Side-chain swaps in a nanobody against UPF0237 protein A2008_03890

The target is the bacterial UPF0237 protein A2008_03890: MDGQDRVVVCVIGVNRVGIVSKVSTVVSELNASILDISQTLIGDLFSMIMIIDVAKSNLEFKFLREKLETAGNEMGVKAIVLHENTFRYMHRV

The starting binder is a nanobody, with residues numbered sequentially along each chain: DVQLVESGGGLVQPGGSLRLSCAASGDTSSINRMGWYRQAPGKQRELVATIFRKGVTVYADSVKGRFTISRDNAKNTVYLQMNSLRPEDTAVYYCNAYAISESRGGANYWGQGTLVTVSS

Predicted structure:
Amino acid sequence: MDGQDRVVVCVIGVNRVGIVSKVSTVVSELNASILDISQTLIGDLFSMIMIIDVAKSNLEFKFLREKLETAGNEMGVKAIVLHENTFRYMHRV
Amino acid sequence: DVQLVESGGGLVQPGGSLRLSCAASGDTSSINRMGWYRQAPGKQRELVATIFRKGVTVYADSVKGRFTISRDNAKNTVYLQMNSLRPEDTAVYYCNAYAISESRGGANYWGQGTLVTVSS
Repeated sequence: MDGQDRVVVCVIGVNRVGIVSKVSTVVSELNASILDISQTLIGDLFSMIMIIDVAKSNLEFKFLREKLETAGNEMGVKAIVLHENTFRYMHRV
Repeated sequence: DVQLVESGGGLVQPGGSLRLSCAASGDTSSINRMGWYRQAPGKQRELVATIFRKGVTVYADSVKGRFTISRDNAKNTVYLQMNSLRPEDTAVYYCNAYAISESRGGANYWGQGTLVTVSS
């Protein structure tokens, strides 16, 4: 995994305290860096897109995805994790 | 550079337990994570378990609930407790460290391997 690799984390669900903190903590624990965050709250619905750099994690994507998905589940929200190549070529979702 | 020395492999019956150890030396402050990979004959080397500097652990699905990785920070040593061993766990187990330094960037380091054989 040379150079910069990007992963997109999309989080959607009923808003509750600690969603951003939980996801950001898992990102830090996996030695990844947050490049950008955009989030929206409409009523009690929370939506967030986070772009992270995973080059220093040196971990296969499937394991990164599982950890981030679990973080979402623990907060009662859905985390959808996409590799940048999937998003760039638009053939995964 | 980082040097890794494994120990603890051997022959065990199915259902048994083994504990692997891996001691790191050299530039240990640069280590980002340490863990274990394994390679069975005719197969590719695969991740078994790894632990990051901040303590988060990652396991392969095939070992979840049976293997536990842990770390002794004072000794720069990681351990793999392997319980409920199965014949399909037979492989050479390699200690791995991923280290990041300003001068060299990221690099993987490997131990010499220790054989684990699970058979009746």

All structures here are computed, and every statement about binding is a prediction from a modeled interface, not a measurement.

1. The starting nanobody is the first template, the best design so far, against which a variant is compared. Lys54Asn/Val58Ile alters CDR2, where Lys54 hydrogen-bonds to target Ser28 and Val58 rests against target Leu59, Phe63 and Lys67. Predicted binding is greatly reduced, and no reliable complex emerges. Asparagine may be too short to reach the serine, or isoleucine may crowd its neighbors; the paired swaps cannot be judged separately.

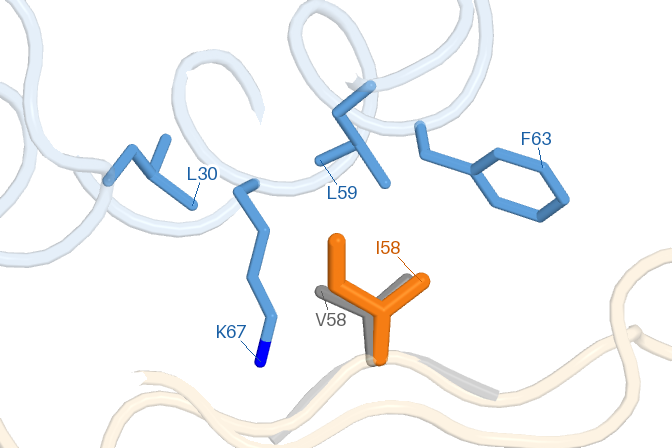
Val58Ile is overlaid on the template's pose near target Leu30, Leu59, Phe63 and Lys67, with the old side chain gray, the new one orange and target residues blue. The close-ups each come from a single predicted structure, whose polar contacts are dashed; the text goes by what most predictions agree on, which may be fewer bonds.

2. Tyr59His replaces a CDR2 tyrosine that only grazes target Phe63. Predicted binding is essentially unchanged, and the template stays. Histidine makes the same marginal contact, which suggests that this side chain contributes little to the interface.

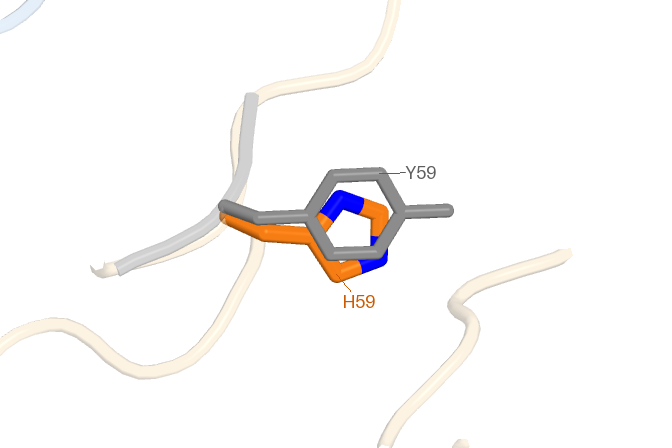
Tyr59His is shown with no target residue near enough to draw.

3. Val58Trp puts the largest side chain in place of the valine lying against target Leu59, Phe63 and Lys67. The swap is predicted to diminish binding sharply, and the model cannot place the nanobody with confidence. Although tryptophan suits hydrophobic surroundings, a space that fits valine probably cannot hold an indole ring.

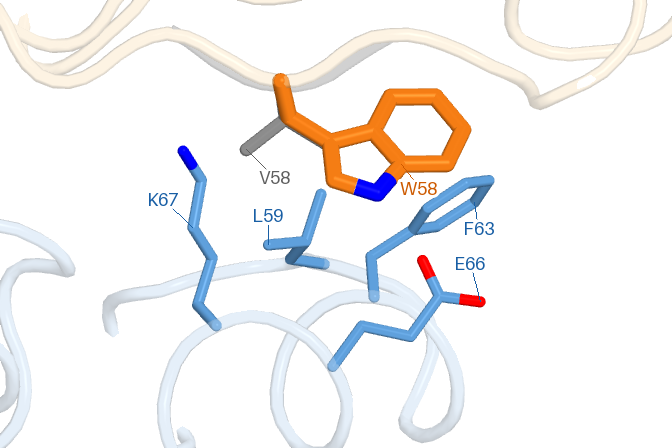
Val58Trp is overlaid on the template's pose beside target Leu59, Phe63, Glu66 and Lys67.

4. Tyr59Phe removes the hydroxyl from the binder tyrosine at the edge of target Phe63. The variant comes out about level in the prediction and is not adopted. Phenylalanine also just brushes the target, so the hydroxyl appears dispensable.

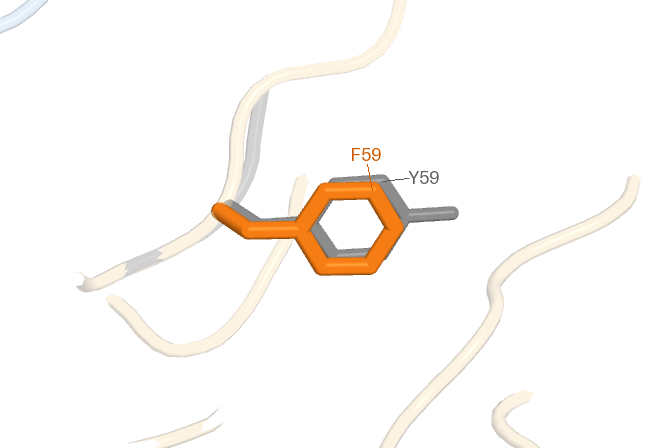
Tyr59Phe is shown without target residues, none being close enough.

5. Thr50His/Val58Phe enlarges two CDR2 residues: Thr50, which scarcely meets target Leu59, and Val58, which sits against that leucine, Phe63 and Lys67. The variant falls far behind in the prediction, with no dependable pose. Crowding at position 58 would agree with the tryptophan result, but the histidine could also be responsible.

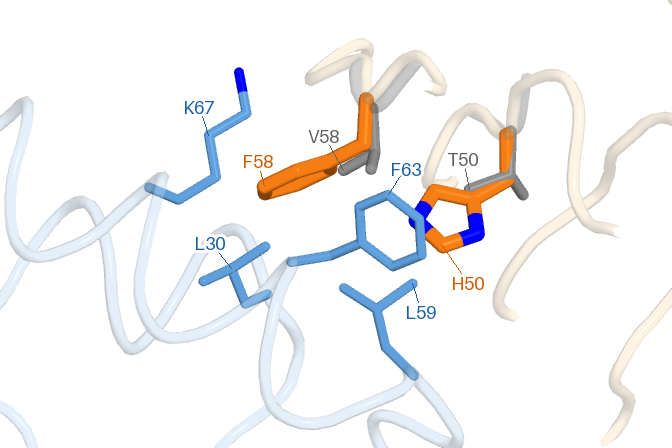
Thr50His/Val58Phe is overlaid on the template's pose near target Leu30, Leu59, Phe63 and Lys67.

6. In CDR3, Tyr98Glu exchanges a ring lying against target Asn58 for a flexible acid. Predicted binding is much reduced, and the arrangement of the two proteins becomes uncertain. Glutamate probably cannot replace the flat surface that tyrosine offers this target loop, even with target Lys56 nearby as a possible charge partner.

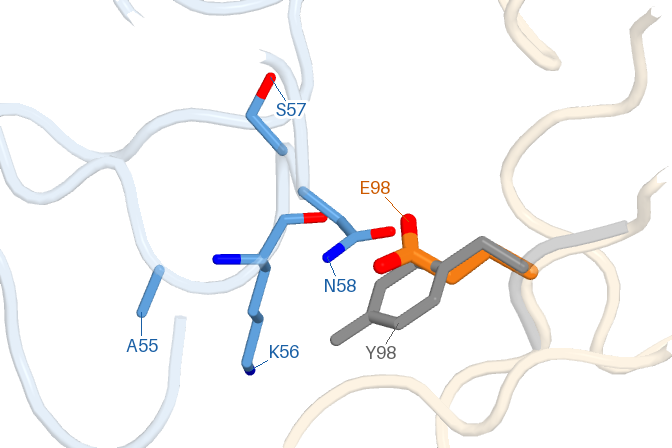
Tyr98Glu is overlaid on the template's pose beside target Ala55, Lys56, Ser57 and Asn58.

7. Tyr98Trp/Ile100Leu changes the CDR3 residues that contact target Asn58 and Lys56, respectively. Predicted binding is about the same, so the template is retained. Trp98 keeps the contact with Asn58 and hydrogen-bonds to the backbone of Lys56, while Leu100 lies against that lysine. Binder Arg33, however, loses a hydrogen bond to Asn58, and the gain and loss may cancel.

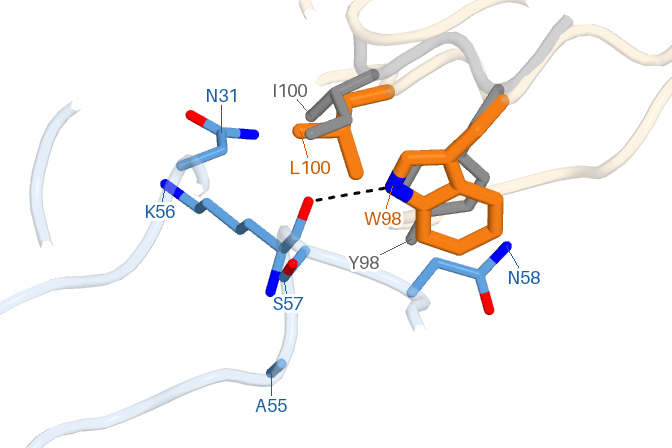
Tyr98Trp/Ile100Leu is shown with target Asn31, Ala55, Lys56, Ser57 and Asn58.

8. Phe52Ile replaces a CDR2 ring that nestles against target Leu30, Asn31 and Leu59. This is predicted to diminish binding severely, and no convincing complex is found. Both side chains are hydrophobic, so the likely issue is shape: a shorter, branched residue may be unable to span the patch.

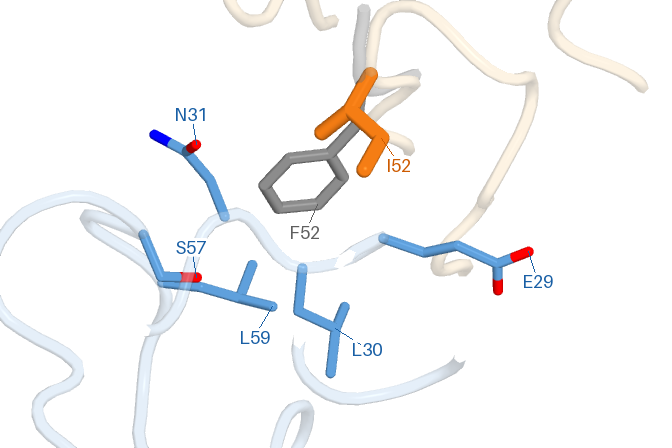
Phe52Ile is overlaid on the template's pose among target Glu29, Leu30, Asn31, Ser57 and Leu59.

9. Tyr98Phe takes the hydroxyl off the binder ring next to target Asn58. The prediction is effectively a tie, and the template stands. Phe98 contacts both Asn58 and Lys56 of the target, suggesting that the ring does the useful work here.

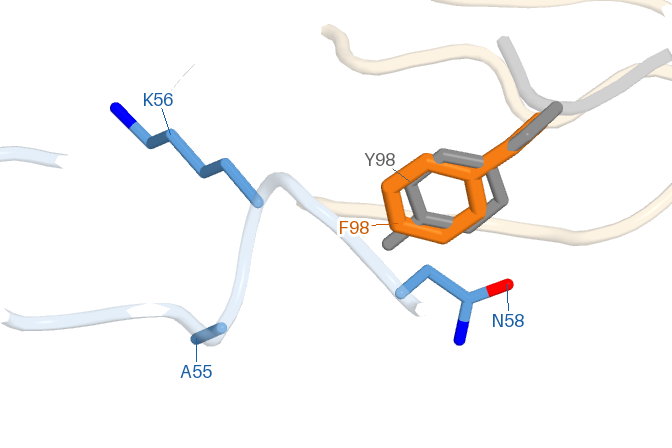
Tyr98Phe is shown beside target Ala55, Lys56 and Asn58.

10. Ile100Asp puts an acid in place of the CDR3 isoleucine that leans on target Lys56. Predicted binding is improved, and this variant becomes the template. Asp100 keeps the contact and adds a salt bridge to the lysine. Elsewhere, binder Phe52 gains contact with target Ser57, while binder Asn32 loses its hydrogen bond to target Asn31. Charge pairing is the likely benefit, since isoleucine offers nothing to a lysine's positive tip.

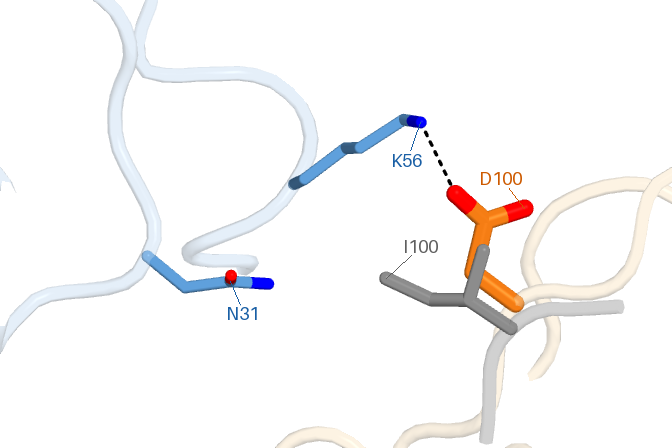
Ile100Asp is shown with target Asn31 and Lys56.

11. Arg33Lys/Thr57Arg alters CDR1 and CDR2. Arg33 lies against target Asn58, hydrogen-bonding to it and to the backbone of both Ser57 and Asn58; Thr57 uses its own backbone to bond to target Lys67. The pair is predicted to boost binding, and both swaps enter the template. Lys33 retains the interactions with Asn58 but loses the bond to Ser57, and Arg57 keeps the backbone bond. These contacts do not explain the gain, and neither swap can be credited alone.

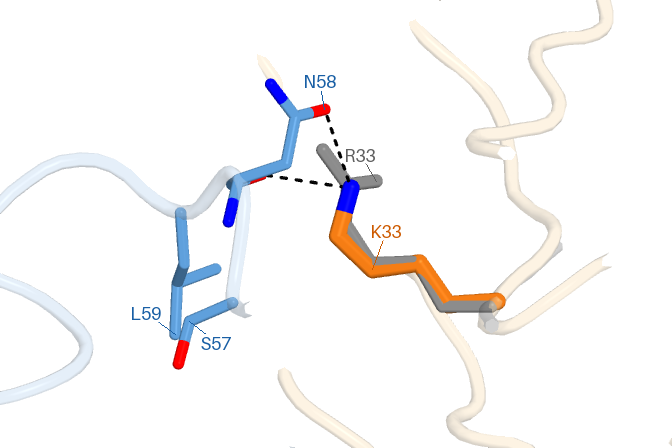
Arg33Lys is shown beside target Ser57, Asn58 and Leu59.

12. Tyr98Leu substitutes a branched hydrocarbon for the binder ring, which now touches both Lys56 and Asn58 of the target. The variant comes out far behind in the prediction and yields no trustworthy pose. Since phenylalanine is tolerated here while leucine and glutamate are not, the site seems to need a flat aromatic face more than hydrophobicity as such.

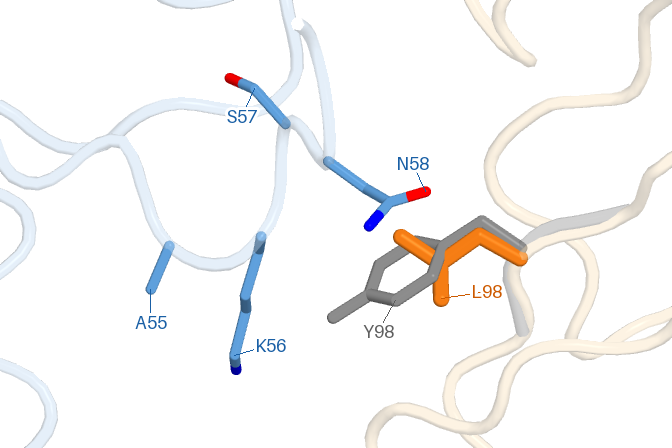
Tyr98Leu is overlaid on the template's pose near target Ala55, Lys56, Ser57 and Asn58.

13. Tyr98His places a smaller, polar ring at the same contact with target Lys56 and Asn58. The variant comes out ahead in the prediction and is the new template. His98 preserves both contacts. Farther along CDR3, Arg104 forms a salt bridge with target Asp53 and settles against target Ala55, while binder Asn108 gives up its hydrogen bond to Asn58. The compact ring may let the loop sit differently, making the benefit partly indirect.

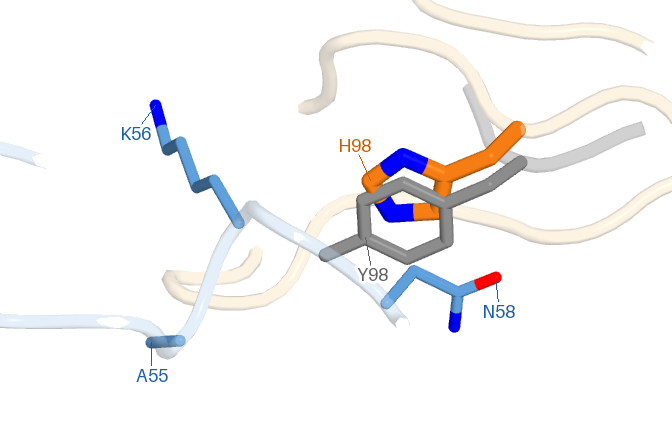
Tyr98His is shown with target Ala55, Lys56 and Asn58.

14. Arg57Ser/Asn108His changes the CDR2 residue whose backbone bonds to target Lys67 and a CDR3 residue now only skimming target Asn58. Predicted binding is greatly reduced. Yet Ser57 keeps the backbone bond, and His108 both touches and hydrogen-bonds to Asn58. The contacts do not account for the loss, which could stem from either swap; an added hydrogen bond does not guarantee a better design.

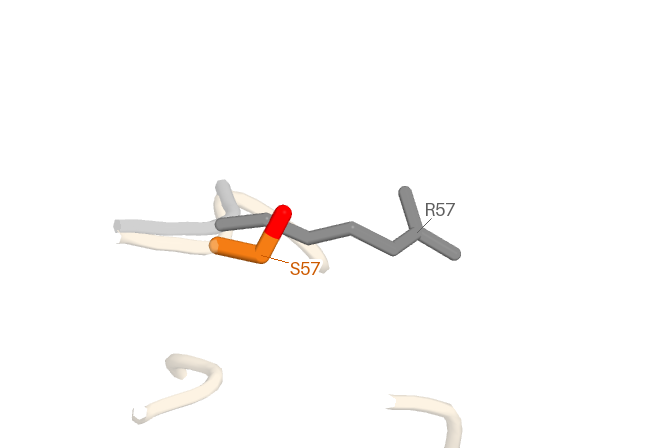
Arg57Ser is shown with no target residue within drawing distance.

15. Lys33Ile/His98Tyr replaces the binder lysine that hydrogen-bonds to target Asn58 and restores tyrosine where histidine meets target Lys56 and Asn58. The combination is predicted to diminish binding steeply, leaving the pose unresolved. This design differs from variant 11, which forms a complex with Tyr98, only by Ile33. That points to the isoleucine, probably because its side chain cannot donate hydrogen bonds to Asn58.

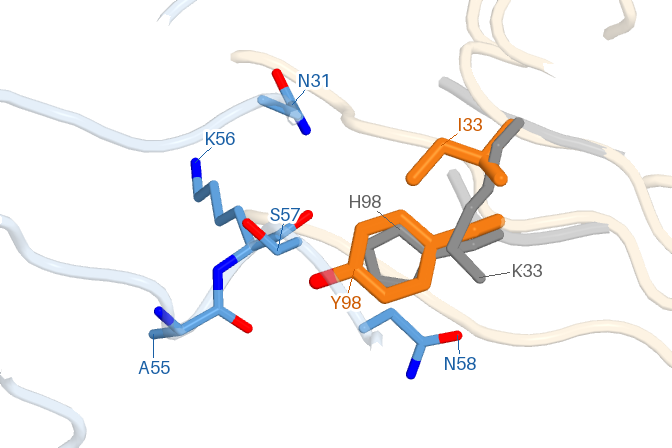
Lys33Ile/His98Tyr is overlaid on the template's pose near target Asn31, Ala55, Lys56, Ser57 and Asn58.

16. Val58Thr/Gly105Pro alters the CDR2 valine, now resting on target Leu59 and Phe63, and a CDR3 glycine in faint contact with target Ala55 and Lys56. The variant lands far behind in the prediction, without a credible placement. Threonine brings a hydroxyl to a hydrophobic patch, and proline restricts the backbone next to binder Arg104. Either could be the cause.

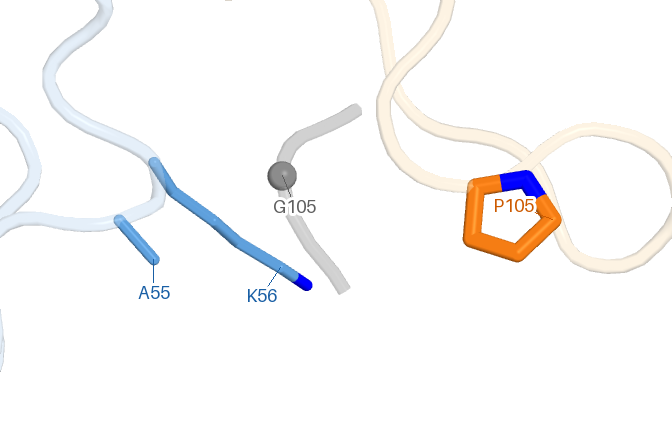
Gly105Pro is overlaid on the template's pose beside target Ala55 and Lys56.

17. Asn32Ser shortens a CDR1 residue that lies against target Asn31. Predicted binding is strongly reduced, and the model settles on no firm pose. Serine may be too small to maintain the contact, or the asparagine may help shape CDR1; so modest a contact does not by itself explain so large a loss.

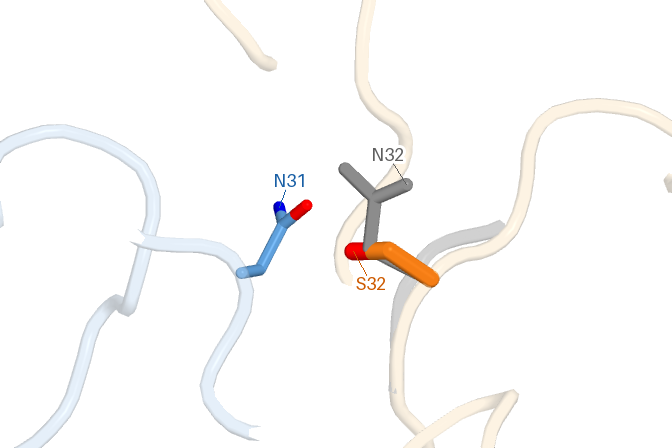
Asn32Ser is overlaid on the template's pose next to target Asn31.

18. Asp100His replaces the CDR3 acid, which in the current template makes only slight contact with target Lys56. The swap is predicted to diminish binding greatly, and the template is kept. His100 presses against Lys56, and binder Asn32 gains a hydrogen bond to that lysine's backbone. However, binder His98 loses contact with Lys56, and binder Arg104 loses both its salt bridge to target Asp53 and its contact with Ala55. The ring probably unsettles CDR3, besides removing a negative charge near the lysine.

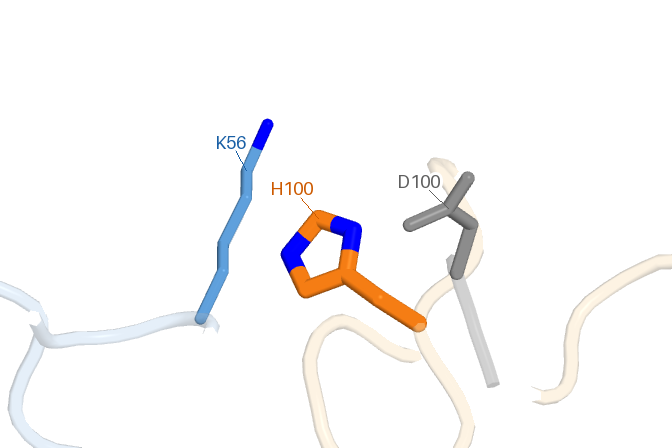
Asp100His is shown beside target Lys56.

The best design overall is variant 13, which carries Arg33Lys/Thr57Arg/Tyr98His/Ile100Asp. It has a confidently modeled interface and comes out far ahead of the starting nanobody in predicted binding.

Its sequence is: DVQLVESGGGLVQPGGSLRLSCAASGDTSSINKMGWYRQAPGKQRELVATIFRKGVRVYADSVKGRFTISRDNAKNTVYLQMNSLRPEDTAVYYCNAHADSESRGGANYWGQGTLVTVSS

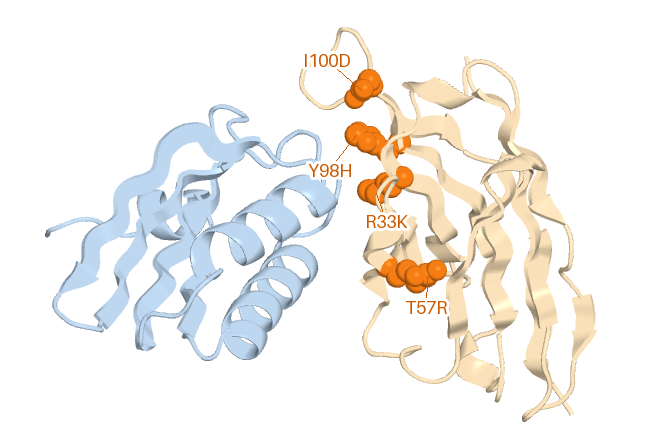
The final complex is shown with the target pale blue, the binder pale orange and the side chains that differ from the start as orange spheres.

The predictions favor a binder that fits closely against the target's hydrophobic Leu30, Leu59 and Phe63. Binder position 52 appears to need a broad ring such as phenylalanine, and position 58 is best left as a compact valine, with framework Leu47 also covering Phe63. Around this patch, binder Lys54 bonds to target Ser28, the backbone of binder residue 57 bonds to target Lys67, and binder Lys64 pairs with target Glu66. Arg57 is worth retaining, though its effect is never isolated. Binder position 59 accepts tyrosine, phenylalanine or histidine.

Along the target loop from Ala55 to Asn58, the predictions favor a long hydrogen-bond donor at binder position 33 and an aromatic ring at 98, with histidine the best of those tried. Aspartate is preferred at binder position 100, near target Lys56, although its salt bridge does not persist in the final model. That model instead pairs binder Arg104 with target Asp53, and keeps binder Asn32 against target Asn31.

On the binder, the predictions argue against tryptophan at 58, isoleucine at 52 or 33, leucine or glutamate at 98, serine at 32 and histidine at 100. They also disfavor Lys54Asn/Val58Ile, Thr50His/Val58Phe, Arg57Ser/Asn108His and Val58Thr/Gly105Pro, without showing which swap in each pair is responsible.